Researcher: The target is the Spo0E like sporulation regulatory protein from Sporomusa.

Target sequence: MCGMNWYREEMERAEEDLNRLNELLVMLEERYKLSPDADPSILAGLSSDIIAVYKEIRWRKDMLLTPKSPQDK

Starting minibinder: LNLSADEMLDIIANDEEKARKAFKELMKKMSPGDREDARIFLKNALETFKRHKKSGEKKGMSEEEWKKIVKNNFGGQMEELLRKAQ

Here is the predicted structure of the unmutated complex.
Amino acid sequence: MCGMNWYREEMERAEEDLNRLNELLVMLEERYKLSPDADPSILAGLSSDIIAVYKEIRWRKDMLLTPKSPQDK
Amino acid sequence: LNLSADEMLDIIANDEEKARKAFKELMKKMSPGDREDARIFLKNALETFKRHKKSGEKKGMSEEEWKKIVKNNFGGQMEELLRKAQ
């Protein structure tokens, strides 16, 4: 009983996080595009940030795709 | 025979086709997630070298100078990718 509510809340949180992460990703990629003359340290930092956001997105997608119903094995 | 991060970045700076082939081989040794990271890194590194070539030449920098700056900024990420391809 309690585990099902906790599980549902975790899934809802993951979906909310995905929405925010996708918005952040769009912003970072736009900043990269709009900075053609930016110093290489700035572009490398943006590259690192973009990769980090992709990792966060991937982790939450894996959580949402894994079967977790107590009735399903 | 392993290439160092410096050697890989030299390839990225000088020869996009060779860099893509080298990364394709590197990615065979990686997990699917690490492959995605490597693709994003290569895309961004190629673009950064192209942009800094233009801006560095405008500032009168030698080829070695502007390449060294980009290599220094991407070196840590390249080293990490090489470790993940073990």

All structures and changes in binding discussed here are predictions, not measurements.

The first trial is N73Q. What does the binder's Asn73 touch, and what happens when it is lengthened?

Modeller: It sits in helix 4, against the target's Pro40 and Ser41. The edit is strongly disfavored by the calculation, and the variant has no reliable placement. Glutamine keeps the amide but holds it farther out, which may fit poorly here.

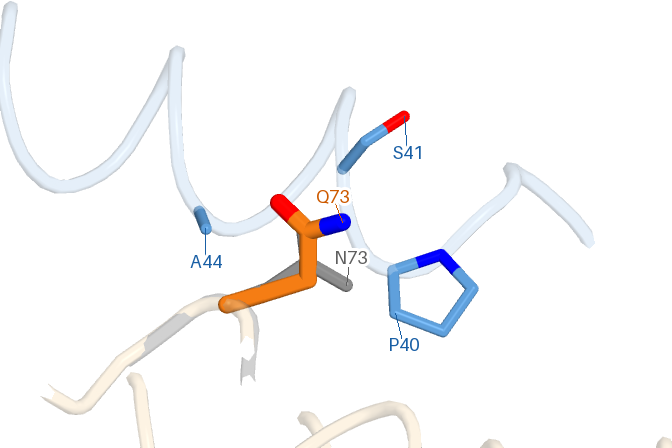
N73Q laid onto the parent's pose near the target's Pro40, Ser41 and Ala44, with the old side chain gray, the new one orange and target residues blue. The close-ups each come from a single predicted structure, whose polar contacts are dashed; the discussion ignores those that don't recur across predictions.

Researcher: What about R51I/N73H/G75K?

Modeller: Besides Asn73, this replaces Gly75, which has no lasting contact, and Arg51 in helix 3. That arginine lies against the target's Tyr32 and Pro36 and hydrogen-bonds to the backbone of Tyr32 and Ser35. The calculation disfavors the set heavily, leaving the pose uncertain. Isoleucine cannot make those bonds, but the three edits are not separated here.

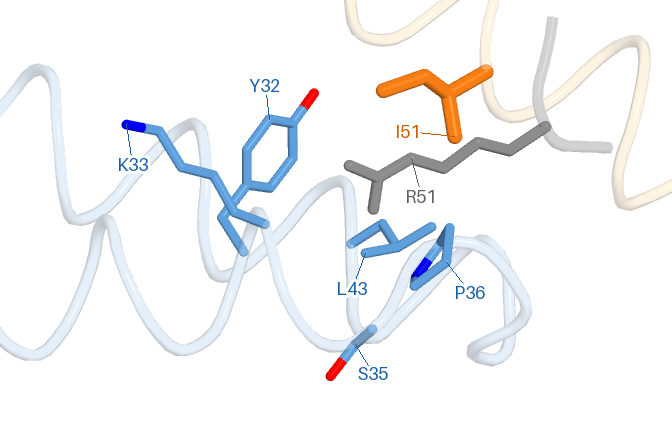
R51I near the target's Tyr32, Ser35, Pro36 and Leu43.

Researcher: F74L/Q77E/E80A is all in helix 4. What do those residues do?

Modeller: Phe74 rests on the target's Ala44 and Ser47, Gln77 bonds to the backbone of its Ala44 and meets Ser48, and Glu80 grazes its Lys55. This trial is also strongly disfavored, with no dependable pose. Leucine covers less surface and glutamate lacks the amide's hydrogen-bond donor, so either could contribute.

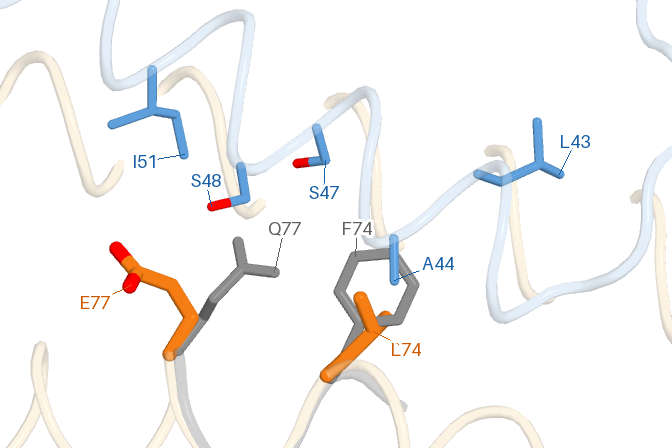
Q77E and F74L laid onto the parent's pose near the target's Ala44, Ser47, Ser48 and Ile51.

Researcher: And N73H alone, where the asparagine meets the target's Pro40 and Ser41?

Modeller: It is disfavored by the calculation, though less than glutamine. The pose is too uncertain to show why. Both replacements rank below asparagine, so being polar is apparently not enough in this parent.

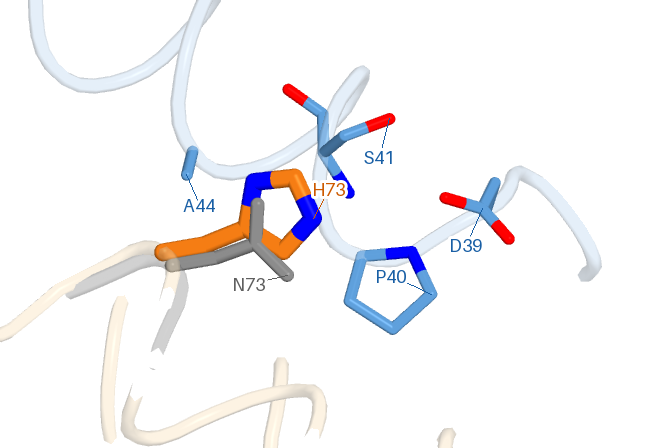
N73H laid onto the parent's pose near the target's Pro40, Ser41 and Ala44.

Researcher: How does G33Y/V70L/F74L fare?

Modeller: In the parent, Gly33 brushes the target's Arg58, Val70 touches its Pro40, and Phe74 covers its Ala44 and Ser47. The calculation disfavors the combination and cannot place it with confidence. F74L has now appeared in two disfavored sets, which hints that the ring matters without isolating it.

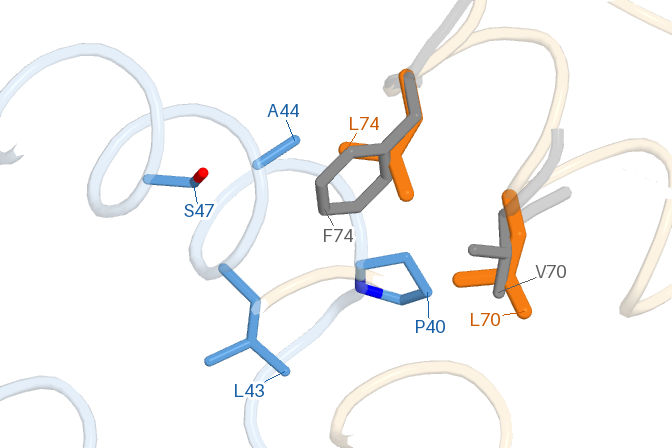
F74L and V70L laid onto the parent's pose near the target's Pro40, Leu43, Ala44 and Ser47.

Researcher: What does R51I do by itself, replacing the arginine that bonds to the target's backbone at Tyr32 and Ser35?

Modeller: It is sharply disfavored, and no trustworthy pose emerges. With the neighboring binder residues unchanged, those hydrogen bonds probably help hold this end of the interface.

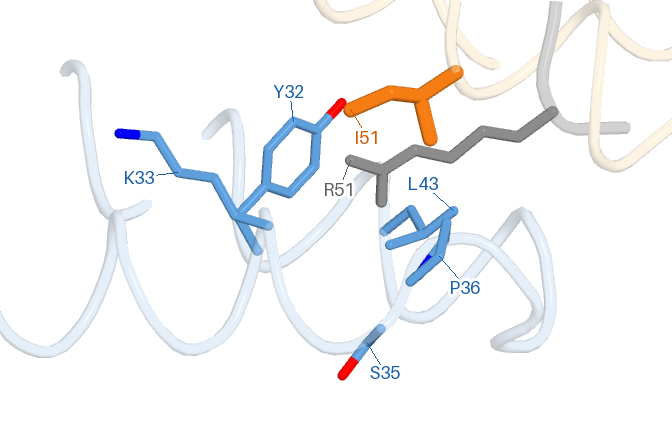
R51I beside the target's Tyr32, Ser35, Pro36 and Leu43.

Researcher: Then take R51I/H52S/G56A, all in helix 3.

Modeller: Along with that arginine, it replaces His52, which leans on the target's Pro40, and Gly56, which makes no stable contact. This set is strongly favored by the calculation and becomes the parent.

The pose shifts. The binder's Ile51 nestles against the target's Tyr32, Pro36 and Leu43, Ser52 meets Pro40 and Leu43, and Ala56 skims Pro40. Farther along, the binder's Phe41 takes over contact with the target's Ile51 from Asp37 and Ile40. The binder's Glu36 and Asp37 settle against the target's Arg58, while Asn44 loses its backbone hydrogen bond to Tyr32.

Researcher: Why would the same isoleucine behave so differently?

Modeller: Perhaps the smaller serine lets the helix reseat so that isoleucine suits the hydrophobic patch, while alanine steadies the helix. Neither companion edit is tried alone, so the credit belongs to the set.

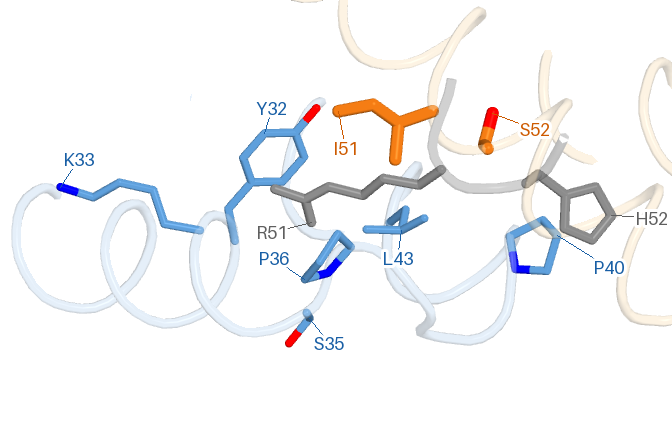
R51I and H52S near the target's Tyr32, Pro36, Pro40 and Leu43.

Researcher: On this new parent, what about I69T?

Modeller: The binder's Ile69, in helix 4, touches the target's Pro40 and Ser41. The calculation favors threonine, and the edit is carried forward. Thr69 keeps only the Ser41 contact. Elsewhere, the binder's Asn44 gains a backbone hydrogen bond to the target's Ser47, and Thr48 gains one to Tyr32 and a contact with Ala44. Contacts from the binder's Ser52 to Leu43, Lys59 to Pro40 and Phe74 to Ala44 disappear. A smaller, polar residue may suit the serine and let the helices settle differently.

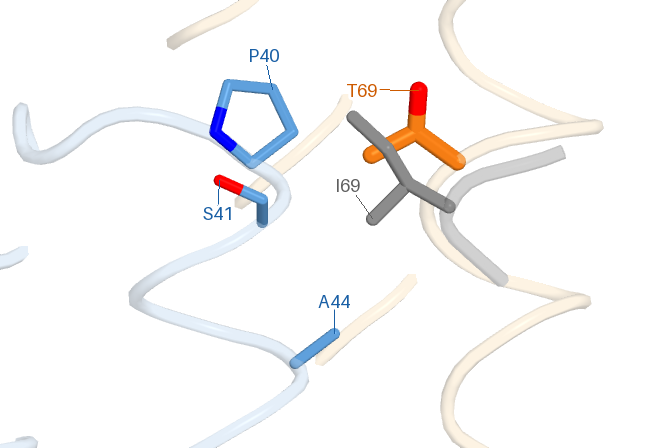
I69T near the target's Pro40, Ser41 and Ala44.

Researcher: Next is T48Y. Where is that threonine?

Modeller: It is in helix 3, hydrogen-bonded to the target's Tyr32 and Ser47 and nestled against Ala44 and Ser47. Tyrosine is disfavored by a wide margin, and the placement becomes unreliable. Its ring is probably too large for the site, and its hydroxyl too far out to replace threonine's.

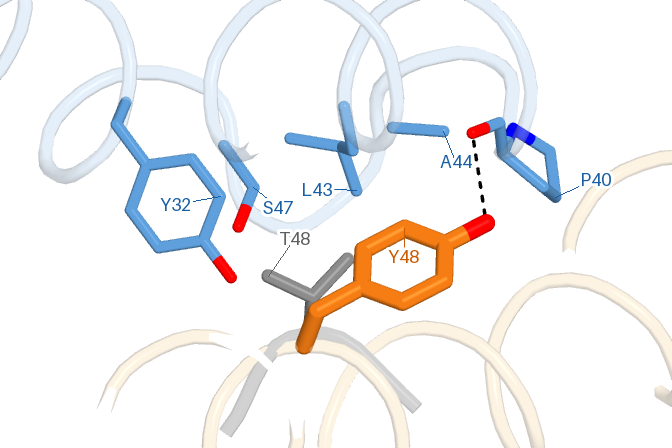
T48Y among the target's Tyr32, Leu43, Ala44 and Ser47.

Researcher: K84E reverses a charge in helix 4, where the binder's Lys84 sits near the target's Lys55. What follows?

Modeller: The calculation is indifferent, so the parent stays. Glu84 does form a salt bridge with that lysine in place of two neighboring positive charges. At the edge of the interface, water may screen the pair enough that it matters little.

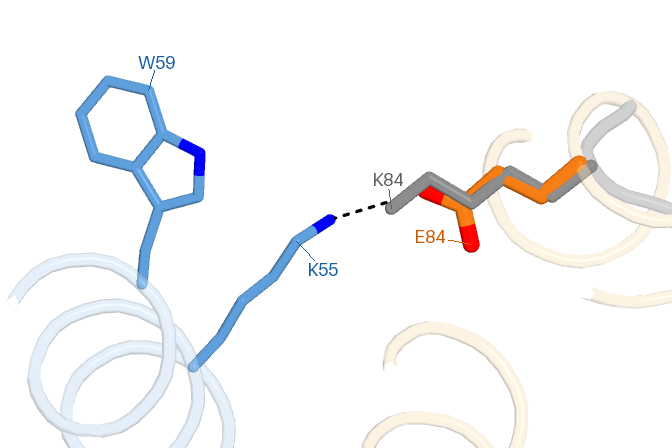
K84E near the target's Lys55 and Trp59.

Researcher: And I40M/F41W/E47I?

Modeller: In helix 3, Ile40 lies against the target's Tyr54, Phe41 against its Ile51, and Glu47 only just reaches its Tyr32. The set is heavily disfavored by the calculation and has no settled pose. A longer chain and a larger ring might upset the hydrophobic fit, though no single edit can be blamed.

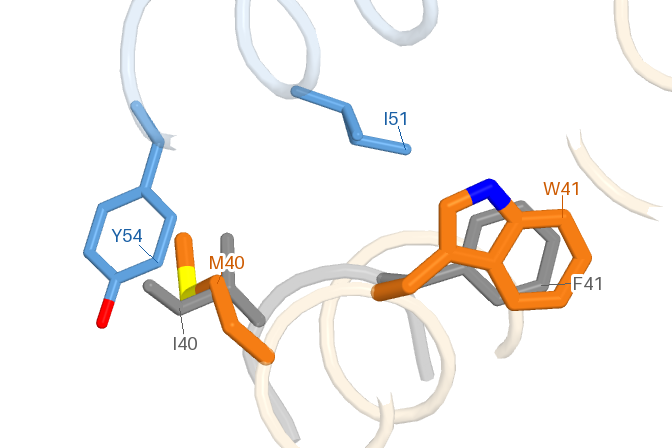
I40M and F41W near the target's Ile51 and Tyr54.

Researcher: D37E/E47D/K84L changes two acids and that lysine.

Modeller: The binder's Asp37 lies against the target's Arg58 and forms a salt bridge with it. Glu47 is at the fringe of the target's Tyr32, and Lys84 is near its Lys55. The calculation strongly disfavors the trial.

Glu37 keeps the salt bridge but now rests on the target's Tyr54 and Lys55. Asp47 touches Tyr32, Leu84 has no regular partner, and Thr48 gains the target's Leu43. Meanwhile the target's Arg58 loses its backbone hydrogen bond with the binder's Gly33 and its contact with Glu36, and the binder's Lys59 stops resting on the target's Asp39. The disturbed fit around the arginine may explain the result.

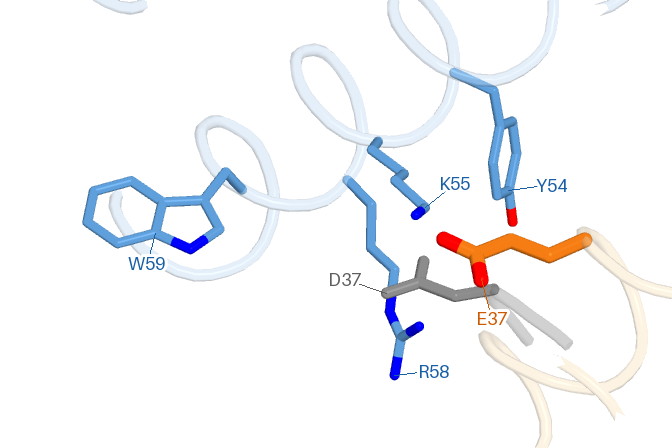
D37E near the target's Tyr54, Lys55 and Arg58.

Researcher: What about N73D, now that the parent has changed?

Modeller: Here the binder's Asn73 sits against the target's Ala44. Aspartate is disfavored by the calculation. It keeps that contact and adds a backbone hydrogen bond to the target's Ser48, but the binder's Gln77 no longer rests on that serine. A charge beside these small, neutral residues may cost more than the new bond returns.

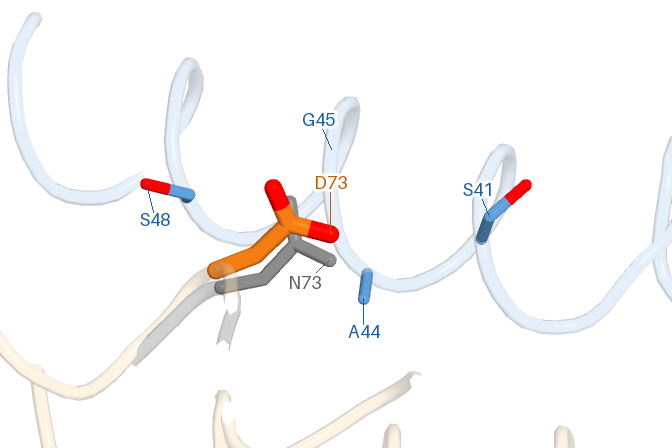
N73D near the target's Ser41, Ala44, Gly45 and Ser48.

Researcher: How does D37E do alone, replacing the aspartate paired with the target's Arg58?

Modeller: The calculation disfavors it strongly and gives no credible pose. The charge is unchanged, so reach is the likely issue: aspartate appears to hold the carboxylate at a suitable distance. This edit could be enough to account for the earlier set containing it.

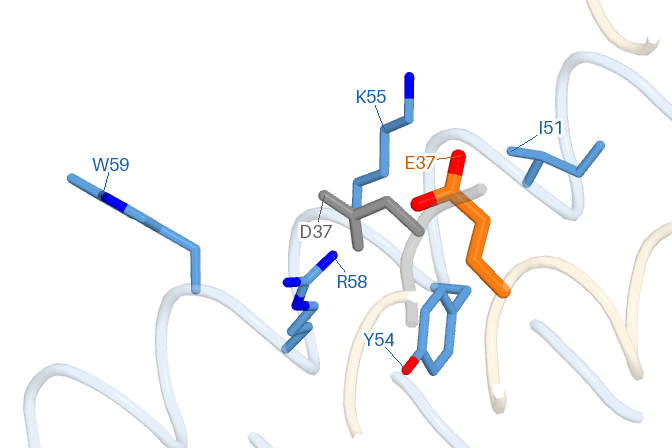
D37E beside the target's Tyr54, Lys55 and Arg58.

Researcher: N73Y puts a ring where the asparagine touches the target's Ala44. What is the outcome?

Modeller: It is neither favored nor disfavored, and Asn73 stays. Tyr73 spreads over the target's Ser41, Ala44 and Gly45, with a backbone hydrogen bond to Ser48. So this pose has room for a large neutral residue, yet the extra contact brings no predicted gain in binding.

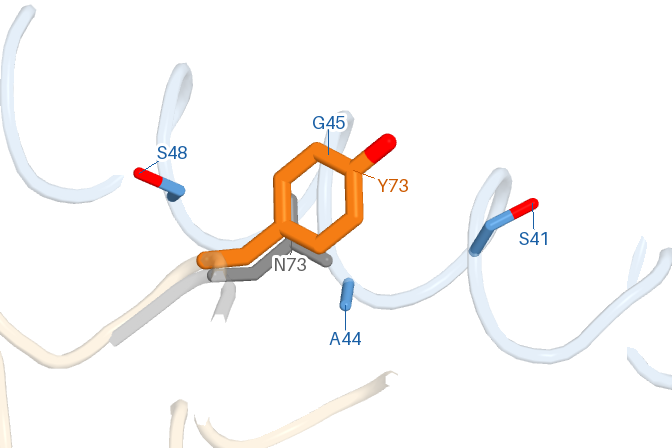
N73Y near the target's Ser41, Ala44, Gly45 and Ser48.

Researcher: What does K59R change?

Modeller: The binder's Lys59 hydrogen-bonds to the backbone of the target's Asp37 and lies along its Asp39, forming a salt bridge there. The calculation rates arginine about level with the parent, which is kept. Arg59 retains the hydrogen bond and the Asp39 contact but loses the salt bridge, and the binder's Thr48 loses its backbone bond to Tyr32. Neither loss seems to matter much.

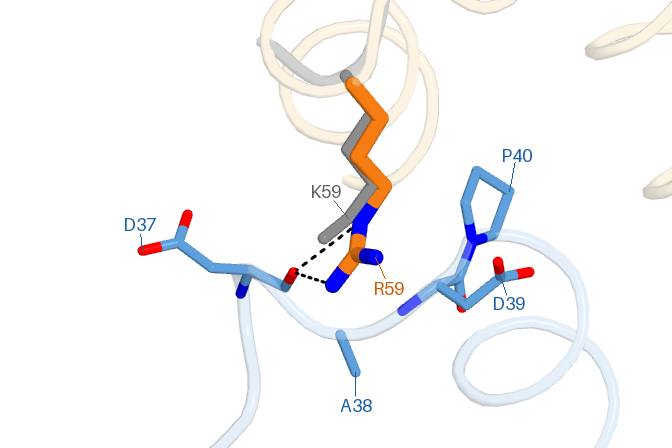
K59R beside the target's Asp37, Ala38, Asp39 and Pro40.

Researcher: And K59L, at the same lysine beside the target's acidic loop?

Modeller: Again the calculation sees no real difference, and the parent is unchanged. Leu59 only brushes the target's Asp39 and Pro40, with the hydrogen bond and salt bridge both gone. These links are probably exposed to water and contribute little.

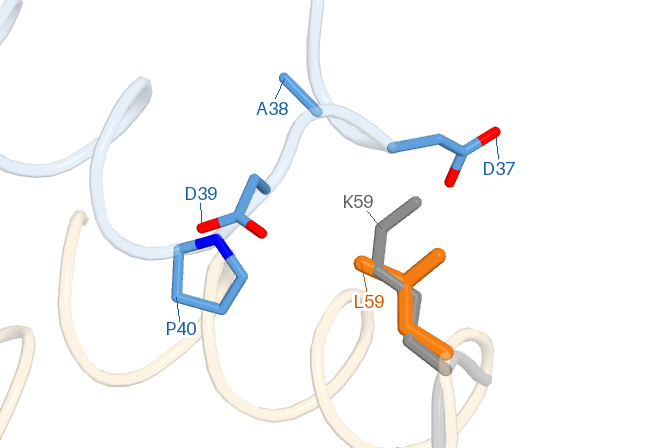
K59L beside the target's Asp37, Ala38, Asp39 and Pro40.

Researcher: What does D37Y/N44I/Q77S replace?

Modeller: The binder's Asp37 pairs with the target's Arg58. Asn44 has a backbone hydrogen bond to the target's Ser47 and touches its Ile51. Gln77 bonds to the backbone and side chain of the target's Ser48, resting on that residue and Ile51. The set is strongly disfavored by the calculation, with the pose left in doubt. It removes a charge and alters polar residues on both helices, so several causes are plausible.

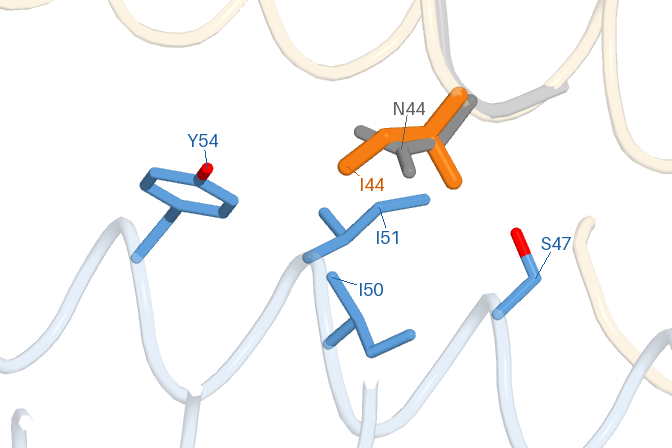
N44I laid onto the parent's pose near the target's Ser47, Ile50, Ile51 and Tyr54.

Researcher: And S52R/A56G/N73I?

Modeller: Ser52 touches the target's Pro40, Ala56 grazes it, and Asn73 meets the target's Ala44. The calculation comes down heavily against this set and finds no convincing placement. Arginine may crowd the proline and glycine may loosen helix 3, but their effects cannot be separated from the isoleucine's.

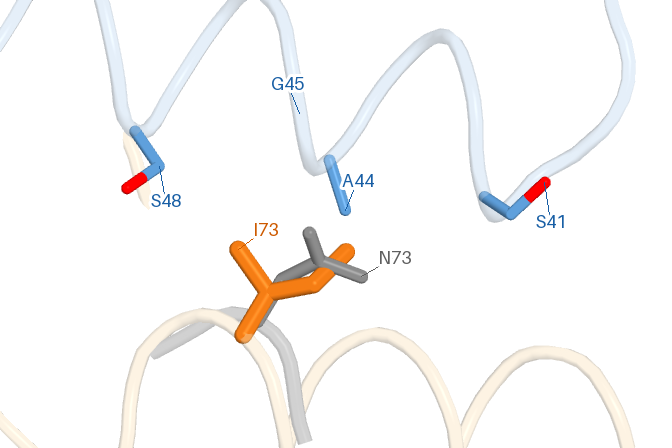
N73I laid onto the parent's pose near the target's Ser41, Ala44, Gly45 and Ser48.

Researcher: Which design is best overall?

Modeller: The one carrying R51I/H52S/G56A/I69T. It is strongly favored over the start by the calculation, and its interface is predicted with confidence.

Final sequence: LNLSADEMLDIIANDEEKARKAFKELMKKMSPGDREDARIFLKNALETFKISKKSAEKKGMSEEEWKKTVKNNFGGQMEELLRKAQ

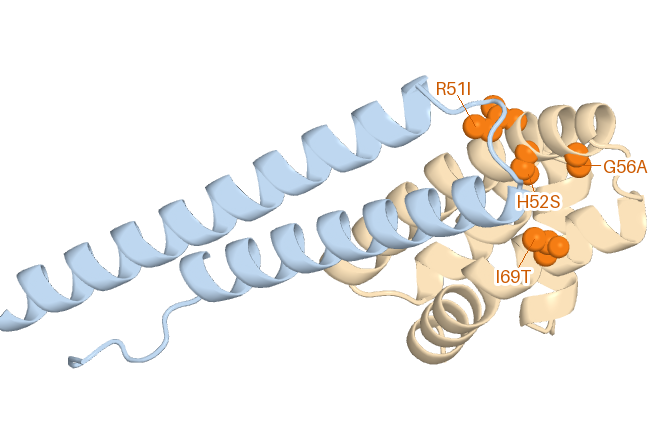
The final complex, with the target pale blue, the binder pale orange and the side chains that differ from the start as orange spheres.

Researcher: What does this target want from a binder?

Modeller: The predictions favor two helices fitted closely to its surface from Tyr32 to Arg58. On the binder, the clearest preferences are a short acid at 37 for the target's Arg58 and a small hydrogen-bonding residue at 48 for its Tyr32 and Ser47. The binder's Ile51 suits the target's Tyr32 and Leu43, but is favored only in the company of Ser52 and Ala56, small residues beside the target's Pro40. Threonine is preferred to isoleucine at 69, next to the target's Ser41.

The binder's Ile40, Phe41 and Phe74 supply hydrophobic cover around the target's Tyr54 and Ile51, while Asn44 and Gln77 hydrogen-bond to its Ser47 and Ser48. These look worth keeping, though they change only in groups. At 73, asparagine is unbeaten and tyrosine is tolerated in the final pose.

The predictions argue against a longer acid at 37, a bulky ring at 48, and aspartate at 73, as well as glutamine or histidine there in the starting design. Salt bridges from binder positions 59 and 84 make little difference to predicted binding, so the calculation favors a close fit in the main interface over extra charge pairs at its edges.